# An antibody Fv against ClpX, residue by residue

The starting design was an antibody Fv set against a mostly helical surface and neighbouring loops of ClpX, the ATP-binding subunit of the Clp protease, from a Bacillota bacterium. All structures and changes in binding described here are computational predictions rather than observations.

Target sequence: MLKFGLIPEFVGRVPVVVTLQNLNEDALVQILQEPKNALIKQYKYLFELDDVELEFTDSSIRAIAKLAVDRETGARGLRAIIEGFINDIMFEIPSDKTIEKCVITEDTILKNSGPQIVYNEKKLPIKERRKTEDKDSA

Starting design: VH: QVQLKQSGPGLVQPSQSLSITCTVSGFSLTSYSVHWVRQSPGKGLEWLGVIGKKGVTLYNTPFTSRLSINKDNSKSQVFFKMNSLQSNDTAIYYCARITLGRGGALDYWGQGTLVTVSA VL: DILLTQSPVILSVSPGERVSFSCRASQSYSNGVHWYQQRTNGSPRLLIKYANTLHDGIPSRFSGSGSGTDFTLSINSVESEDIADYYCQQNSLFLLTFGAGTKLELK

Co-folded model of the target and the binder:
């Protein structure tokens, strides 16, 4: 028993161990997305209040689930994992009115890198798009 | 001018379903979220759920198993459906628009739909 | 989770008097509370948003104050058209919670 995965030849039943790992992870992926008030839906709604589309890549969702399995926190730990990266994003990104979409990637979760940001300059009010325009110094 | 107009009153037999259509004008369903609130003598004003600008739906916890909210942006209609009604679901049901931004207020309300659940 | 407690249950006043409605939240949220008026057989009508901001078209005799967990709606000089039920409401993330209301009646 030398590492995160058991050596197949050592256990002789590696498919069972891998299947149990996958079932726990798959269940948490479902819990993140499928319920009517799933956590991912809650955060998507909160971001749209600031006119930002929040997207989670499939690999990011699986990464969150895998972290919960690895930490042995199960479904109760999912919120804490999301809060660990989402709170700063949620308070910083809406201040830039040109942001249209925020994409959470696997790297956002595992490498603590920032999200991928999609910008749309046309979201600015006309006044803000012309903020360098001189009012009338003449 | 902003208006939300609801389908008329309903008499519903126990364990059946309630459907209400909220037709909006003066604003786009792609720009504003629409909320549902009911009012009863026993529980007063009670928030039921929301459908967001992008179609995300969230529900008050007691209603998650039996409430569905949908919309058709092109027809400016929001559809409220609640299953398995009982007598304590007798109430006036409202659709309402929320103001933009975080922590918004319900600035325009429909006229209300009286729903009576018979014995 | 959030509980909004309104007091008193009934306010009885004479026309022209100043009246105040109390709303106490079980938790503090940064956006404060919103206040609604509901006349008999009418839908709720937004009066005050974010504790102290008068909604467009609402008479200036209405005002709101407070912060943290304690909020007040005031009518400077009550008019007969102000006879109604008054509700406070607070947002918590995506959830909306209403108080039980205060009934305003004339003596």
């Amino acid at each position: 028993m030398l590492k995160f995965g058991l050596i197949p030849e050592f256990v002789g039943r590696v498919p069972v161990v891998v299947t149990l790992q996958n079932l726990n992870e798959d269940a948490l992926v479902q819990i993140l997305q499928e319920p009517k008030n799933a956590l991912i839906k809650q955060y998507k709604y909160l971001f749209e209040l600031d006119d930002v589309e929040l997207e989670f890549t499939d690999s990011s969702i699986r990464a969150i689930a895998k972290l919960a399995v690895d930490r042995e926190t199960g479904a109760r730990g999912l919120r804490a994992i999301i809060e660990g990266f989402i709170n700063d994003i949620m308070f910083e990104i809406p201040s830039d009115k040109t942001i249209e979409k925020c994409v959470i990637t696997e790297d956002t979760i595992l490498k603590n890198s920032g999200p991928q940001i999609v910008y749309n300059e046309k979201k600015l009010p006309i006044k803000e798009r012309r903020k360098t325009e001189d009012k009338d110094s003449a | 001018q902003v208006q939300l107009k609801q389908s008329g009153p309903g008499l519903v037999q126990p364990s059946q379903s309630l459907s209400i259509t909220c037709t909006v004008s003066g604003f786009s369903l792609t720009s504003y979220s629409v909320h549902w609130v009911r009012q009863s003598p026993g529980k007063g004003l009670e928030w039921l759920g929301v459908i967001g600008k992008k179609g995300v739906t969230l529900y008050n916890t007691p209603f998650t198993s039996r409430l569905s909210i949908n919309k058709d942006n092109s027809k400016s209609q929001v559809f409220f459906k609640m299953n398995s009604l009982q007598s304590n679901d007798t109430a006036i049901y409202y659709c309402a628009r929320i103001t933009l931004g975080r922590g918004g207020a319900l600035d325009y309300w429909g006229q209300g739909t009286l729903v009576t659940v018979s014995a | 989770d959030i509980l909004l407690t309104q007091s008193p249950v009934i306010l009885s006043v004479s026309p022209g008097e100043r009246v105040s409605f109390s709303c106490r939240a079980s938790q503090s949220y940064s956006n404060g509370v919103h206040w609604y008026q509901q006349r008999t057989n009418g839908s709720p009508r937004l009066l005050i948003k974010y504790a102290n901001t008068l909604h467009d078209g609402i008479p200036s005799r209405f005002s709101g104050s407070g912060s943290g967990t304690d909020f007040t709606l005031s009518i400077n000089s009550v008019e007969s058209e102000d006879i109604a039920d008054y509700y406070c409401q607070q947002n918590s993330l995506f959830l909306l919670t209403f108080g039980a209301g205060t009934k305003l009646e004339l003596k």

Residues are numbered sequentially along each chain. Binder residues are marked HC (heavy chain) or LC (light chain), and unmarked residues belong to the target.

CDR-H2 supplied most of the contacts. HC V50, HC V56 and HC L58 lay along the target helix bearing K41, Q42 and Y45, while HC K53 formed a salt bridge with D51. HC Y59 and the nearby framework held the loop containing K36 and N37. From CDR-H3, HC R102 paired with D50, and from CDR-L3, LC L93 and LC F94 covered Q42, Y45 and L46.

## The helix and its flanking loops

Round 1 tested LC F94->Y, which left the modelled interaction essentially unchanged. Tyrosine rested against Q42 and Y45 as phenylalanine had, and its hydroxyl found no hydrogen-bond partner. Although HC R102 picked up a contact with M90, the starting design remained the current lead.

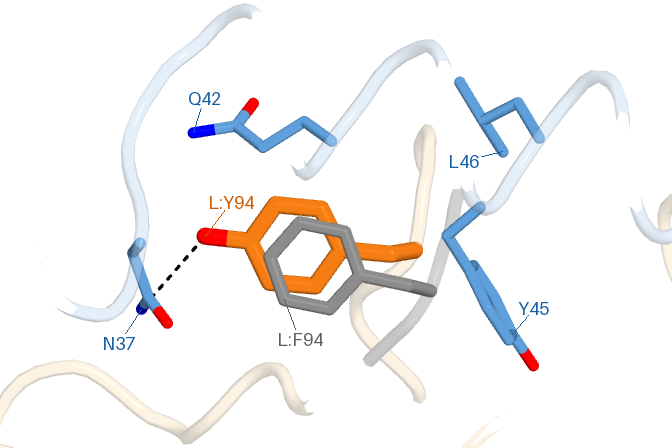
LC F94->Y beside target Q42, Y45 and L46, with the old side chain gray, the new one orange and target residues blue. In every panel, a dashed line is a polar contact in that particular model; the text follows the consensus of the predictions, so the two can differ.

In round 2, HC Y59->Q was expected to reduce affinity sharply and was dropped. Glutamine still touched K36 and kept the backbone hydrogen bond to N37, so these contacts do not explain the loss. The pose shifted, however, suggesting that the aromatic ring had helped to seat CDR-H2.

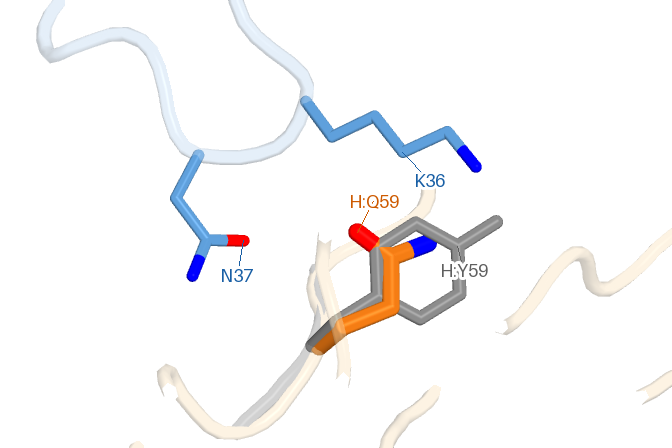
HC Y59->Q near target K36 and N37, with the old binder laid onto the new pose.

With HC K54->R in round 3, the modelled interaction got stronger. Lysine had only grazed E48. Arginine lay against E48 and E53, made a backbone hydrogen bond to the first and formed a salt bridge with the second. Its longer reach and broad guanidinium group probably suited this acidic patch. The variant became the current lead.

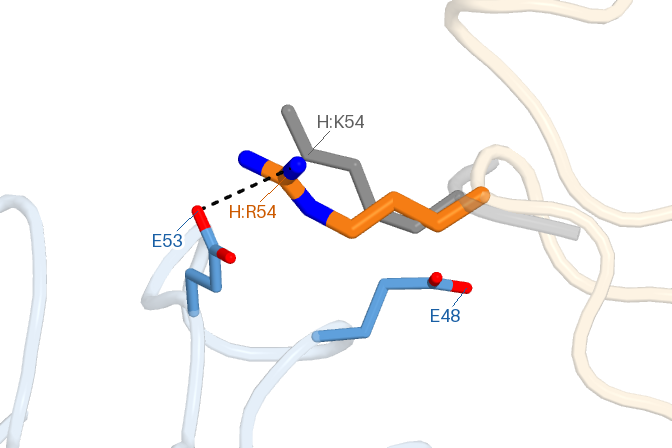
HC K54->R with target E48 and E53.

Round 4 combined HC G52->N with HC R102->K, and the result was far inferior by the score. Asparagine pressed against Y45, which glycine had hardly touched. Lysine kept the salt bridge to D50 and met L49, but lost arginine's contact with P94 and its hydrogen bond to the M90 backbone. HC K53 and HC R54 also traded their backbone hydrogen bonds to E48 for salt bridges. Either substitution could have been responsible, and neither was kept.

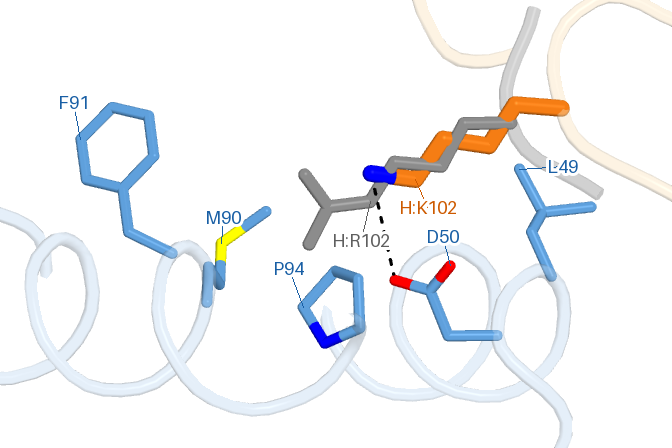
HC R102->K among target L49, D50, M90 and P94.

HC T57->D and LC F94->Y, paired in round 5, were expected to give a stronger binder. Threonine had merely brushed K36, N37 and K41, whereas aspartate formed a salt bridge and a backbone hydrogen bond with K41. LC Y94 again reproduced the phenylalanine contacts. Since it had made little difference alone in round 1, the new charge pair was the likelier source of the gain. Both substitutions entered the current lead.

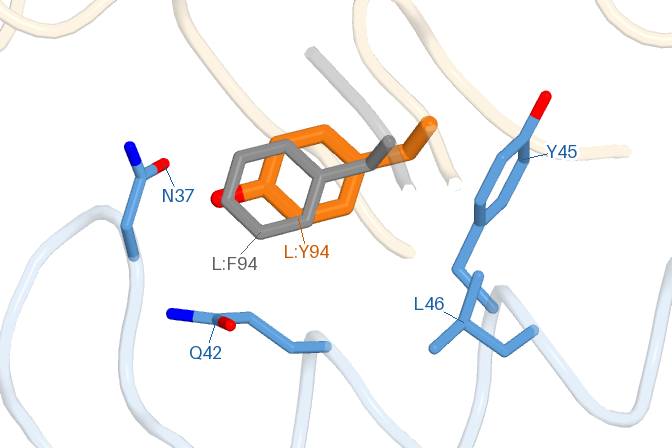
LC F94->Y beside target N37, Q42, Y45 and L46.

## Along the helix face and its rim

Round 6 introduced HC S33->G and HC G104->L, with no appreciable change in predicted affinity. Glycine gave up serine's faint contacts with Y45 and E48, while leucine reached L49 from a previously unengaged position. HC G101 gained a backbone hydrogen bond with L49, but HC S68 lost a hydrogen bond to K36. Gains and losses may have cancelled, and the current lead stood.

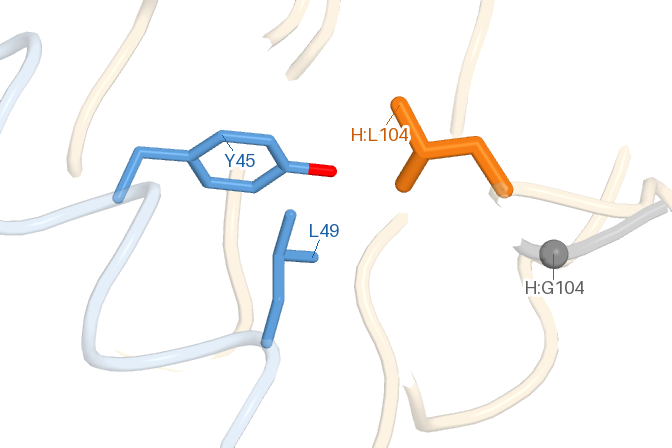
HC G104->L near target Y45 and L49.

The round 7 pair, HC V56->I and LC G32->Y, proved superior by the score, and both were carried forward. Valine had touched only K41, but isoleucine, one carbon larger, also reached K44 and Y45. Lysine stems and a tyrosine ring offer nonpolar surface that suits such a side chain. LC position 32 had no stable target contact before or after. The added packing is thus a plausible explanation, although neither substitution was tested alone.

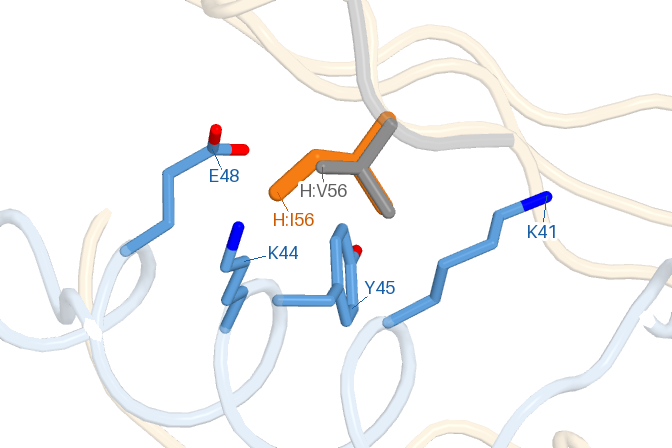
HC V56->I against target K41, K44 and Y45.

Predicted binding held about level in round 8, which brought HC Y32->G together with LC L93->Q. Removing the tyrosine ring cost a contact with D136. Glutamine preserved leucine's contact with L46 and added a hydrogen bond to R79, showing that a polar side chain could fit there in the model. The pair was not adopted.

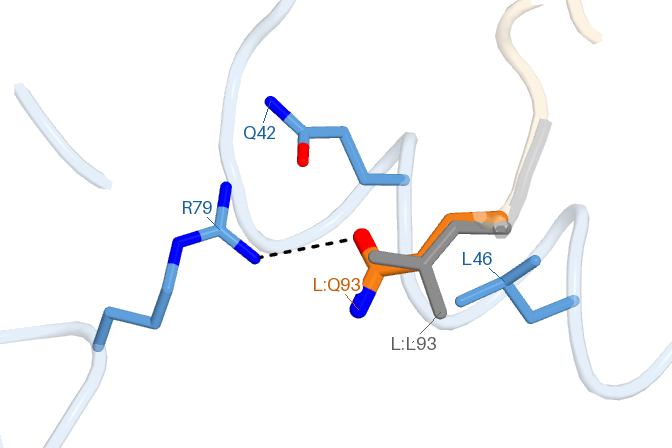
LC L93->Q with target Q42, L46 and R79.

In round 9, HC G52->W with LC L93->N was expected to be a much weaker binder and was discarded. The complex could not be placed reliably, so no new contacts could be read. HC G52 had sat just within reach of Y45 and E48, perhaps leaving too little room for tryptophan. Asparagine's effect on the contact with L46 could not be separated out.

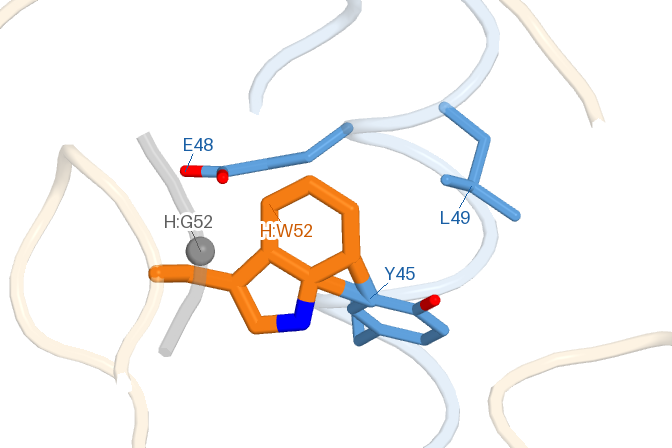
HC G52->W near target Y45, E48 and L49.

## CDR-H3 and CDR-L3

Round 10 made the single substitution HC L100->K, and the design was about equal to the current lead by the score. Leucine had only skimmed T132 and E133, and lysine formed no lasting contact despite the acidic residues nearby. A new hydrogen bond from LC Y94 to Q42 brought no evident benefit, and leucine stayed.

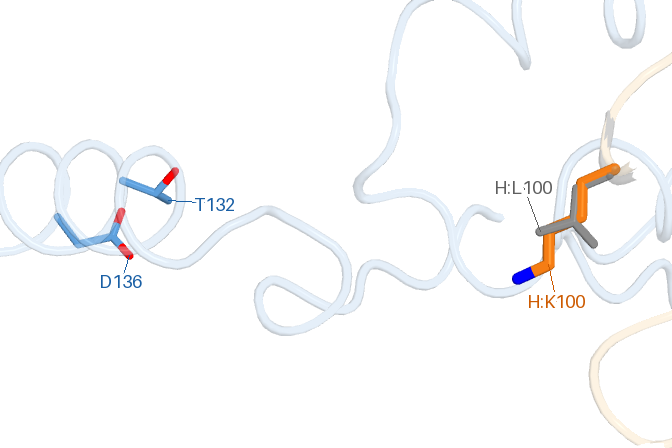
HC L100->K near target T132 and D136.

HC Y108->N and LC L93->R, in round 11, were expected neither to enhance nor to reduce affinity. HC position 108 stayed clear of the target with either residue. Arginine lay against Y43 as well as L46, but brought its positive charge close to R79. Repulsion may have offset the extra packing, and the current lead was unchanged.

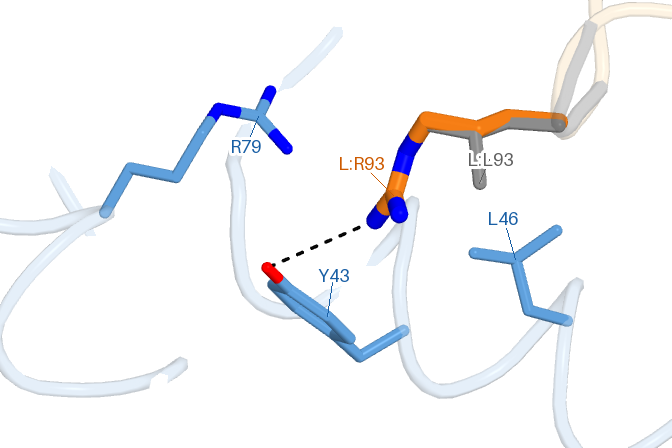
LC L93->R among target Y43, L46 and R79.

## CDR-H2 and its neighbours

After HC K53->Y in round 12, the modelled interaction was about as strong as before. Tyrosine maintained the packing and backbone hydrogen bond with E48, added a hydrogen bond to that residue's backbone, and replaced the D51 salt bridge with a hydrogen bond. The pose shifted, and HC L100 met I126. A positive charge therefore seemed dispensable here, though lysine was retained.

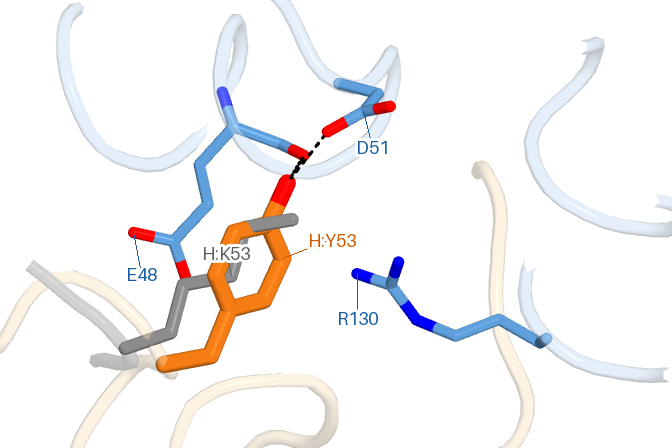
HC K53->Y with target E48, D51 and R130.

Round 13 joined HC Y59->R to HC T99->Y, and the modelled interaction got much weaker. Arginine preserved the contacts with K36 and N37 but placed a like charge beside K36. HC L67 lost its backbone hydrogen bond to that lysine, and HC R102 no longer packed against D50. HC position 99 had no steady contact in either form, although an indirect effect was possible. Repulsion may have contributed, but neutral glutamine had also fared badly at HC position 59, pointing to loss of the ring as a shared cause. The pair was set aside.

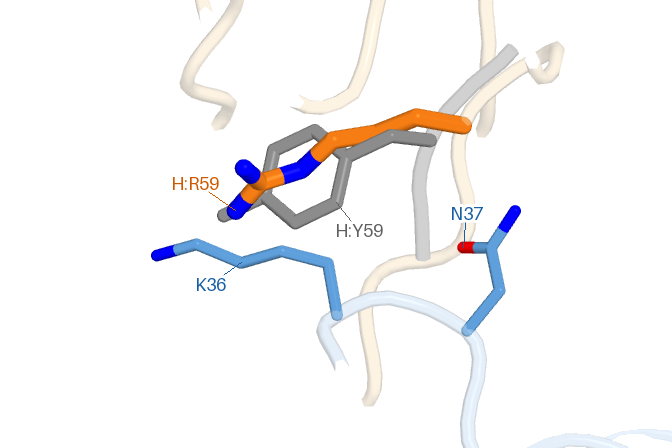
HC Y59->R beside target K36 and N37.

HC L58->Y, in round 14, was expected to reduce affinity greatly and was not kept. Leucine had nestled among N37, K41, Q42 and Y45. Tyrosine lost K41 and the pose moved: HC R54 stopped packing against E48, and LC Y94 slid from Y45 to L46. The larger, rigid ring probably did not fit this central site.

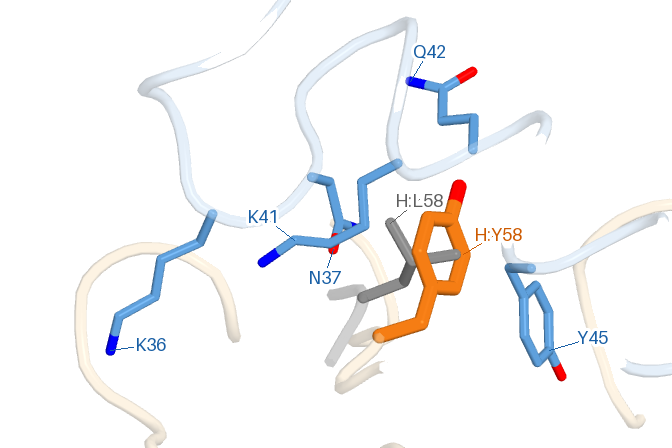
HC L58->Y among target N37, K41, Q42 and Y45.

## What the target wants from a binder

The best design emerged from round 7 and carried HC K54->R, HC V56->I, HC T57->D, LC G32->Y and LC F94->Y. It was expected to be a far stronger binder than the starting design, and its interface was predicted with confidence.

Final design: VH: QVQLKQSGPGLVQPSQSLSITCTVSGFSLTSYSVHWVRQSPGKGLEWLGVIGKRGIDLYNTPFTSRLSINKDNSKSQVFFKMNSLQSNDTAIYYCARITLGRGGALDYWGQGTLVTVSA VL: DILLTQSPVILSVSPGERVSFSCRASQSYSNYVHWYQQRTNGSPRLLIKYANTLHDGIPSRFSGSGSGTDFTLSINSVESEDIADYYCQQNSLYLLTFGAGTKLELK

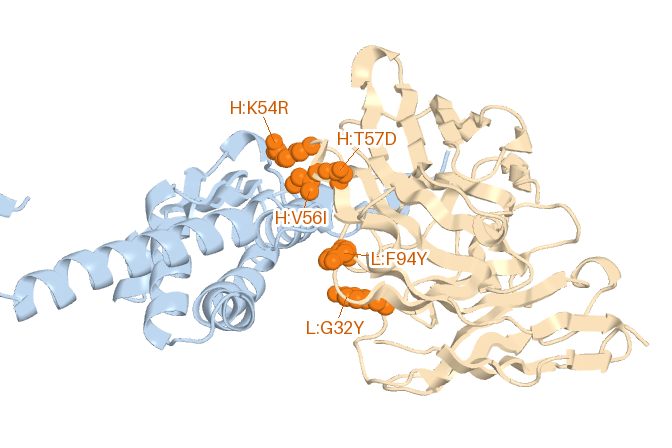
The whole final complex, with the target pale blue, the binder pale orange and side chains that differ from the start as orange spheres.

The predictions favor a CDR-H2 that covers the helix around K41 and Y45 with aliphatic side chains: leucine at HC position 58 and probably isoleucine at HC position 56. Around that core they favor complementary charges, with HC R54 facing E48 and E53, and HC D57 facing K41. Tyrosine was preferred at HC position 59, against the K36 loop. HC R102 at D50 and the small HC G52 appear worth preserving, although both were changed only in pairs.

Other sites were more permissive. HC position 53 accepted lysine or tyrosine, LC position 94 took either phenylalanine or tyrosine, and LC position 93 kept its L46 contact as leucine, glutamine or arginine. The predictions argue against an aromatic ring at HC position 58, against removing the one at HC position 59 and, less certainly, against bulk at HC position 52 or positive charge beside K36.